# Nanobody mutations against an archaeal DUF424 protein

The target is a DUF424 domain-containing protein from Archaea.

Target sequence: MVLIKIHKAYREIVAVCDPELIGKKFEEGKRQLEVNEQFFKGKEMDEEEAIELLKEKFVDDACFNFVGENAVKVGIKAGLIDEKEGIMKIQGIPYALYLI

Starting nanobody (VHH), numbered sequentially along the chain: EVQLVESGGGLVQPGGSLRLSCAASGVTSSDYAMGWFRQAPGKGREFVATHSTIGGSVRTNYADSVKGRFTISRDNAGNSVYLQMNSLRAEDTAVYYCLFQGPSDGGGNEINDYWGQGTQVTVSS

The predicted pose of the binder on its target:
Amino acid sequence: MVLIKIHKAYREIVAVCDPELIGKKFEEGKRQLEVNEQFFKGKEMDEEEAIELLKEKFVDDACFNFVGENAVKVGIKAGLIDEKEGIMKIQGIPYALYLI
Amino acid sequence: EVQLVESGGGLVQPGGSLRLSCAASGVTSSDYAMGWFRQAPGKGREFVATHSTIGGSVRTNYADSVKGRFTISRDNAGNSVYLQMNSLRAEDTAVYYCLFQGPSDGGGNEINDYWGQGTQVTVSS
């Protein structure tokens, strides 16, 4: 299960996170990761539903923010995250971005 | 808060060149995108080019209308992005806006868009 929230901007921004991470803050050196409820707390979806939505939004030129093991897994399966590119970790929490 | 300062716009003849610069301050992450959009009179804001760095990996994208003529690059030492515009045409006339997309300076990982105030590029005889 993941949470997905879609934000309207010049291009849509799709926030994807593991539900248990909502409201937590992680710090490591200069890096900070805050799973802001206002940005990440969206609709709960299973893996198959989430993958389908992400592929649809990718075709629409959306940007993506993934936080957590399940969120990153879904992003990889949707073809948005290459395991060699852009998977970062902070205090053991994986995260990834797909930007414009 | 991220703040952007564009420079380098001006008047140039068709076939000429310009180099736009955008400096970002308030950046707290090494993972972000910067790029350029433009808006001609009476039109919507249109994508031009982006440069992103995610986990040390660099990606660039260009609108089809500028491929082969425009080159986006980033300062190795700073949070500045540049747009080298060659072979300029009258249809490149627009206000060019710098975009920063990425985590805010407030310590969150949420993606936000920050826009500069724009710099005018005019391609005219």

All structures and binding outcomes here are computed predictions, and none comes from an experiment.

## 1. p.Ser29Phe and p.Glu110Leu

Two polar binder residues, Ser29 in CDR1 and Glu110 in CDR3, become hydrophobic. The starting design has no reliable placement on the target, so their contacts are unknown.

The pair is predicted to be beneficial, and this mutant becomes the running best. Phe29 lies against target Arg31 and Tyr95, while Leu110 settles among target Leu33, Asn65, Val67, Tyr95 and Leu97. That mostly nonpolar strand surface probably suits leucine better than a carboxylate, which is costly to bury, although either mutation could account for the gain.

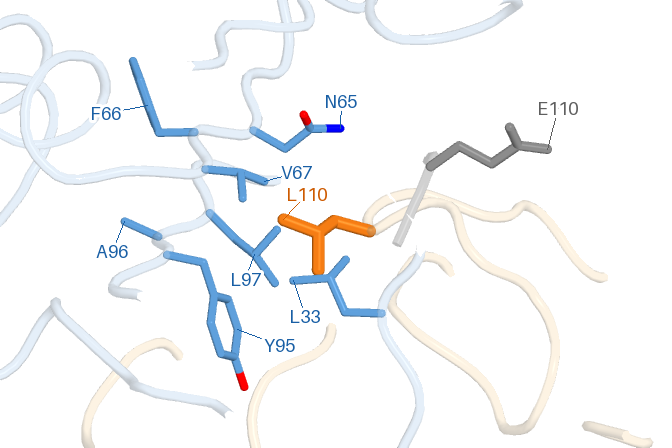
p.Glu110Leu near target Leu33, Asn65, Val67, Tyr95 and Leu97, with the old side chain gray, the new one orange and target residues blue. Dashes in these pictures mark polar contacts in a single prediction; the text goes by what most predictions agree on, which may be fewer bonds.

## 2. p.Gln101Gly

Binder Gln101 in CDR3 hydrogen-bonds to target Tyr10 and the backbone of target Ile100, and rests against target Leu99 and Ile100.

Replacing it with glycine is predicted to be strongly deleterious, and the running best stands. The mutant cannot be placed with confidence. Glycine removes the side chain and loosens the loop, which likely costs an anchor at the target's C-terminus.

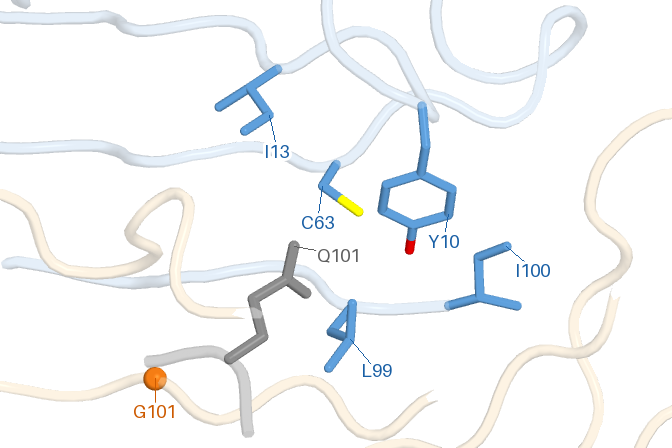
p.Gln101Gly beside target Tyr10, Leu99 and Ile100.

## 3. p.Gly107Ser

Binder Gly107 in CDR3 makes no lasting contact with the target.

Serine is predicted to be neutral and is not adopted. It also stays clear of the target, so its hydroxyl presumably has little to gain or disturb.

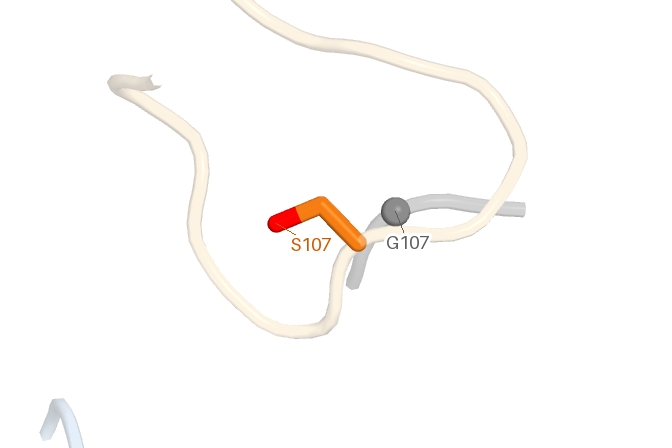
p.Gly107Ser, with no target residue near enough to draw.

## 4. p.Thr28Asp and p.Leu99Gly

Binder Thr28 in CDR1 grazes target Arg31, and binder Leu99 in CDR3 lightly touches target Tyr10 and Ile100.

Together the mutations are predicted to be strongly deleterious, and neither is kept. No dependable binding mode emerges. The slight original contacts do not explain so large a loss. The leucine may support the base of CDR3, but the aspartate could also be responsible.

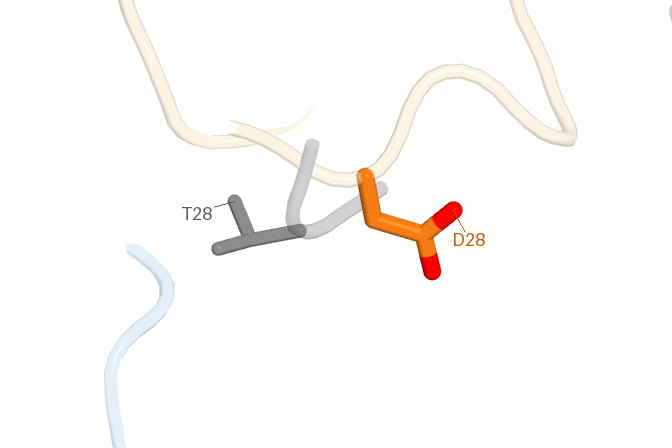
p.Thr28Asp overlaid on the earlier design's pose, with no target residue close enough to show.

## 5. p.Tyr32Asn and p.Gly55Pro

Binder Tyr32 in CDR1 just reaches target Leu99, and binder Gly55 in CDR2 brushes target Glu85.

This mutant is predicted to be beneficial and takes over as the running best. Asn32 and Pro55 keep the same marginal contacts. Elsewhere, binder Phe29 gains packing with target Lys30 and binder Asp31 forms a salt bridge with target Arg31, while binder Ile111 leaves target Phe64. The benefit may be indirect, with proline stiffening CDR2 or the smaller asparagine letting CDR1 settle differently.

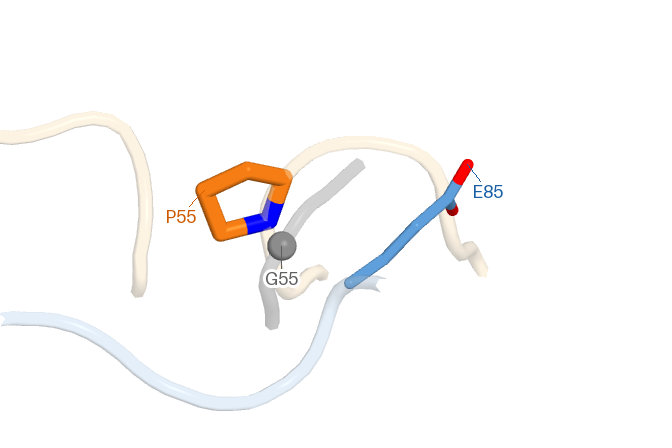
p.Gly55Pro next to target Glu85.

## 6. p.Ile54Val

Binder Ile54 in CDR2 sits against target Leu97. Valine shortens it by one carbon and keeps the beta branch.

The mutation is predicted to be beneficial and joins the running best. Val54 contacts both Leu97 and Leu99 of the target, and the binder's own Leu99 now packs against target Ile100. A smaller hydrophobe seems to let the two surfaces fit more closely.

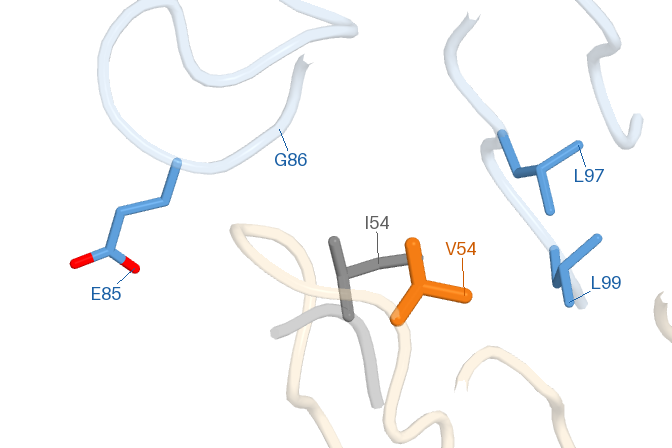
p.Ile54Val with target Glu85, Gly86, Leu97 and Leu99.

## 7. p.Asn109Ser and p.Leu110Ile

In the binder's CDR3, Asn109 hydrogen-bonds to target Asn36, and Leu110 nestles against target Leu33, Asn65, Tyr95 and Leu97.

The predicted effect is strongly deleterious, so both mutations are dropped. Ser109 hydrogen-bonds to the backbone of target Glu34, touches target Phe40 and makes a backbone hydrogen bond to target Asn65. Ile110 lies against target Asn36 and Phe39, away from the leucine's patch. Binder Phe29, Asp31 and Thr50 each lose a contact too. The loop appears to shift, perhaps because beta-branched isoleucine fits the leucine site poorly, though the serine may contribute.

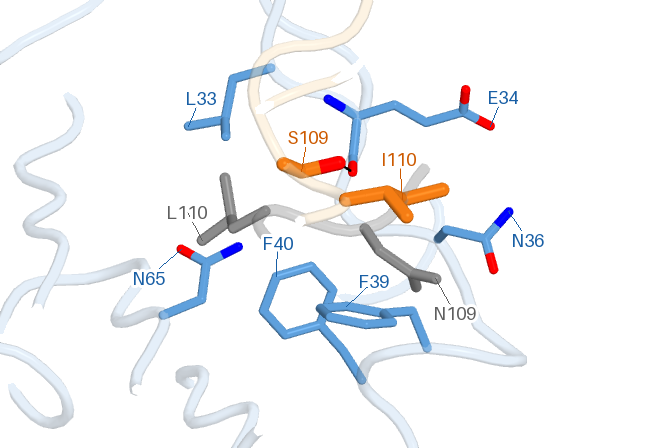
p.Asn109Ser and p.Leu110Ile near target Leu33, Glu34, Asn36, Phe39, Phe40 and Asn65, with the old binder overlaid on the new pose.

## 8. p.Asp105Glu and p.Gly107Ser

Binder Asp105 and Gly107, both in CDR3, make only glancing contact with target Lys30 and Gln32, respectively.

The combination is predicted to be strongly beneficial, and both mutations enter the running best. Glu105 packs against target Lys30, whereas Ser107 still only skims target Gln32. Serine alone is neutral in mutant 3, albeit in an earlier background, so glutamate is the likelier cause. Its extra methylene may help it reach the oppositely charged lysine, although no salt bridge is modelled.

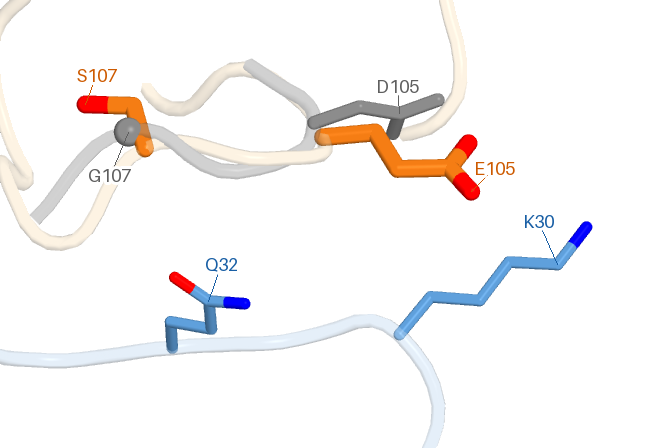
p.Asp105Glu and p.Gly107Ser beside target Lys30 and Gln32.

## 9. p.Phe29Ser and p.Pro55Gly

Two binder positions return to their starting residues. Phe29 lies along target Lys30 and Arg31, and Pro55 is at the edge of contact with target Glu85 and Gly86.

The double reversion is predicted to be strongly deleterious, so Phe29 and Pro55 stay. Ser29 has no stable partner, and Gly55 only grazes target Glu85. Binder Asp31 loses its salt bridge to target Arg31, and binder Glu105 loses its packing with target Lys30. The phenyl ring plausibly organizes this patch by covering the aliphatic stems of the basic side chains, but a more flexible CDR2 could matter as well.

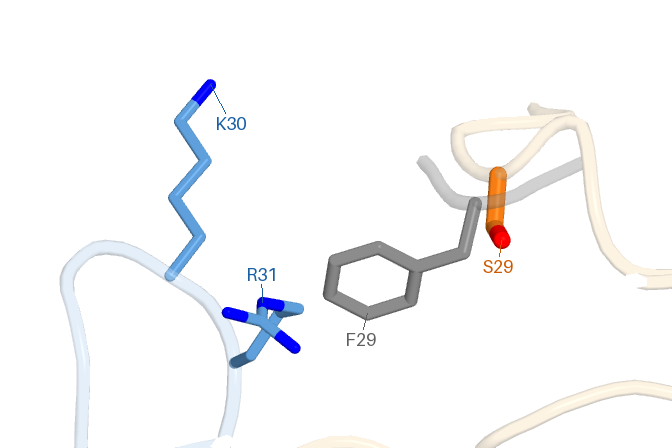
p.Phe29Ser beside target Lys30 and Arg31.

## 10. p.Gly108Lys

Binder Gly108 in CDR3 shares a backbone-to-backbone hydrogen bond with Glu34, in a target strand.

Lysine here is predicted to be neutral, leaving the running best unchanged. Lys108 keeps that bond and adds packing and a salt bridge with the same glutamate, while binder Leu110 loses contact with target Asn65. That loss, or the cost of desolvating and ordering a lysine, may cancel the gain.

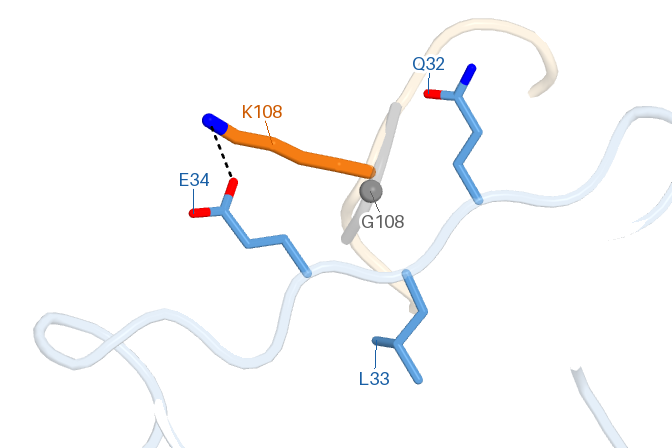
p.Gly108Lys alongside target Gln32, Leu33 and Glu34.

## 11. p.Arg59Ile

Binder Arg59 in CDR2 packs against target Tyr98 and hydrogen-bonds both to it and to the backbone of target Leu99.

Isoleucine is predicted to be strongly deleterious and is discarded. The mutant has no well-defined position on the target. A short nonpolar side chain cannot replace arginine's reach or hydrogen-bond donors, which probably secure the target's C-terminal segment.

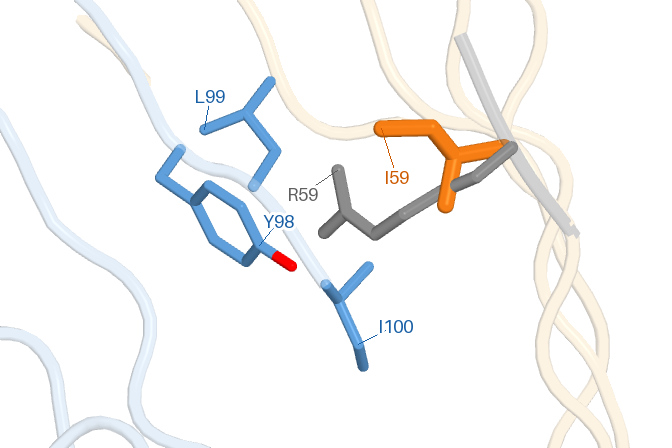
p.Arg59Ile overlaid on the earlier design's pose, near target Tyr98, Leu99 and Ile100.

## 12. p.Pro103Ile

Binder Pro103 in CDR3 rests on target Leu97.

This mutation is predicted to be strongly deleterious, and the proline is retained. Ile103 still touches target Leu97, but binder Asp31 parts from target Met88 and binder Ile111 from target Ile13. These losses suggest that proline's compact, rigid ring helps set the wider fit in a way that hydrophobicity alone cannot.

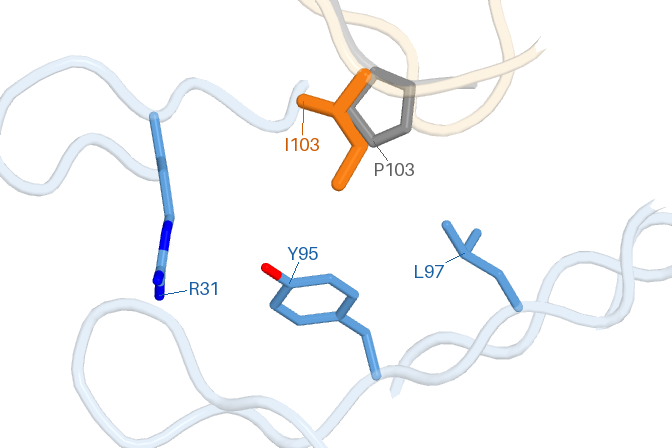
p.Pro103Ile with target Arg31, Tyr95 and Leu97.

## 13. p.Ser52Leu and p.Arg59Asp

In the binder's CDR2, Ser52 scarcely reaches target Ile100, while Arg59 engages target Tyr98 and the backbone of target Leu99.

The pair is predicted to be strongly deleterious and is not carried forward. No reliable complex is obtained. As in mutant 11, losing the arginine may be enough to explain this, so the effect of Leu52 remains unknown.

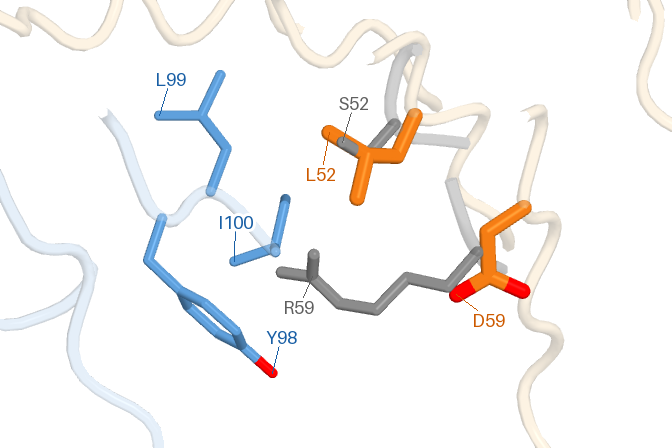
p.Ser52Leu and p.Arg59Asp near target Tyr98, Leu99 and Ile100.

## 14. p.Ala33Val

Binder Ala33 in CDR1 sits against target Leu99. Valine adds two methyl groups.

The added bulk is predicted to be strongly deleterious, and the running best keeps alanine. Val33 still meets target Leu99, and binder Pro55 and Ile111 gain contacts with target Met88 and Leu97, respectively. However, binder Phe47 loses target Arg11, and binder Arg59 loses its hydrogen bond and packing with target Tyr98. Valine may act as a wedge that shifts the target away from more valuable partners.

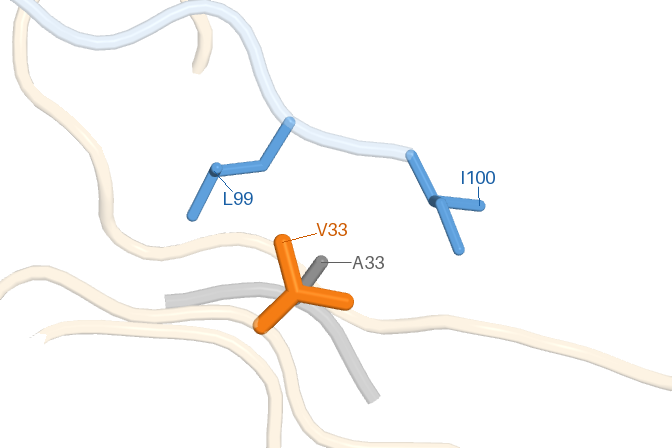
p.Ala33Val next to target Leu99 and Ile100.

## 15. p.Gly102Lys and p.Asp113Glu

In the binder's CDR3, Gly102 brushes target Leu99, and Asp113 both hydrogen-bonds to and packs against target Tyr10.

This mutant is predicted to be strongly deleterious and is set aside. Neither new residue holds a target contact. Binder Gly56 and Leu110 gain backbone hydrogen bonds to target Glu85 and Asn65, respectively, and binder Asn109 meets target Phe39. Meanwhile, binder Phe29 leaves target Lys30 and Arg31, and binder Asp31 loses its salt bridge. A bulky lysine or an overlong acid could each drive this rearrangement.

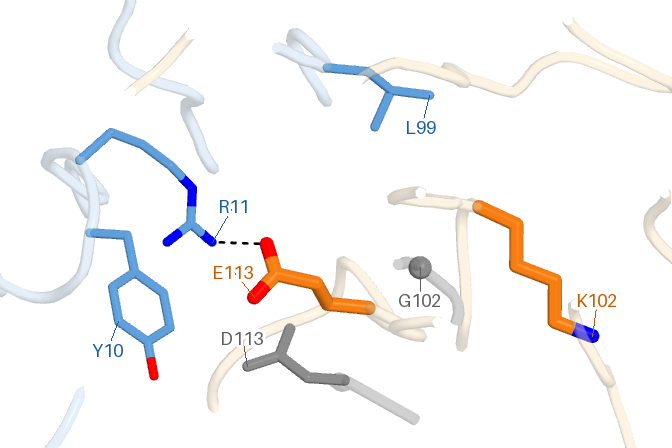
p.Gly102Lys and p.Asp113Glu with target Tyr10, Arg11 and Leu99.

## 16. p.Asn32Tyr and p.Asp113Lys

Binder Asn32, in faint contact with target Leu99, reverts to tyrosine. Binder Asp113, a hydrogen-bond partner of target Tyr10, has its charge reversed.

These mutations are predicted to be strongly deleterious together, and the running best holds. Tyr32 still only grazes target Leu99, and Lys113 just reaches target Ala9. Binder Leu99 loses its packing with target Tyr10, binder Gln101 loses its hydrogen bond to that tyrosine, and binder Phe47 trades target Ile100 for Tyr10. With mutant 15, this suggests that the site around the tyrosine prefers a short hydrogen-bond acceptor at binder position 113, though neither mutant changes that position alone.

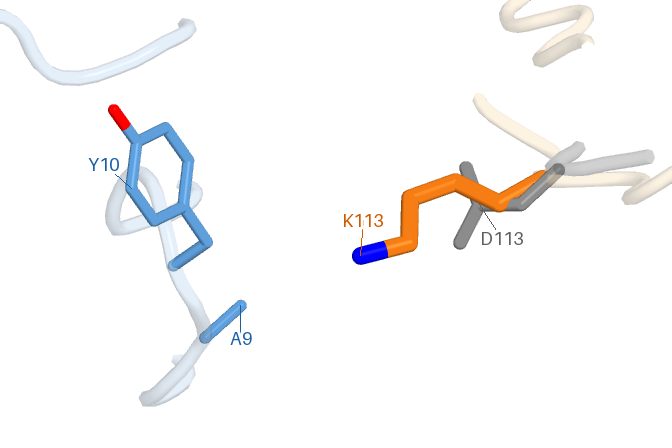
p.Asp113Lys beside target Ala9 and Tyr10.

## The overall best design

Mutant 8 is the overall best, with a confidently modelled interface and predicted binding far better than that of the starting design. It carries p.Ser29Phe, p.Tyr32Asn, p.Ile54Val, p.Gly55Pro, p.Asp105Glu, p.Gly107Ser and p.Glu110Leu.

Final sequence: EVQLVESGGGLVQPGGSLRLSCAASGVTFSDNAMGWFRQAPGKGREFVATHSTVPGSVRTNYADSVKGRFTISRDNAGNSVYLQMNSLRAEDTAVYYCLFQGPSEGSGNLINDYWGQGTQVTVSS

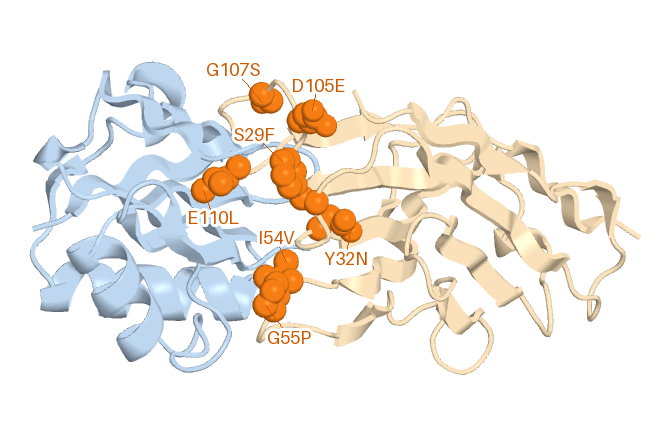
The final complex, with the target pale blue, the binder pale orange and the side chains that differ from the start as orange spheres.

## What this target wants from a binder

The predictions favor a close hydrophobic fit around target Leu97, Leu99 and Ile100. On the binder, that means compact Ala33, Val54 and Pro103, with Leu110 and Ile111 extending onto the adjoining target strands. Binder Leu99 and the framework aromatics Phe37, Phe47 and Trp115 together cover target Tyr10, Arg11 and Ile100.

They also favor well-placed polar groups. Binder Arg59 supplies long-reaching hydrogen bonds to target Tyr98 and the Leu99 backbone. Binder Thr50 and Gln101 bond to the backbone of target Ile100, and binder Gln101 and Asp113 to target Tyr10. At the target's basic Lys30 and Arg31, the favored arrangement is an aromatic ring at binder position 29 with acids at 31 and 105, the latter probably best as glutamate.

The predictions argue against removing the hydrogen-bonding side chains of binder Arg59 or Gln101, enlarging Ala33, or exchanging Pro103 for a bulkier hydrophobe. Changes to binder Phe29, Leu99, Leu110 and Asp113 also look risky, though that evidence comes from paired mutations. Binder positions 107 and 108 tolerate serine and lysine, respectively, but an added contact need not improve predicted binding, especially when an existing one is lost.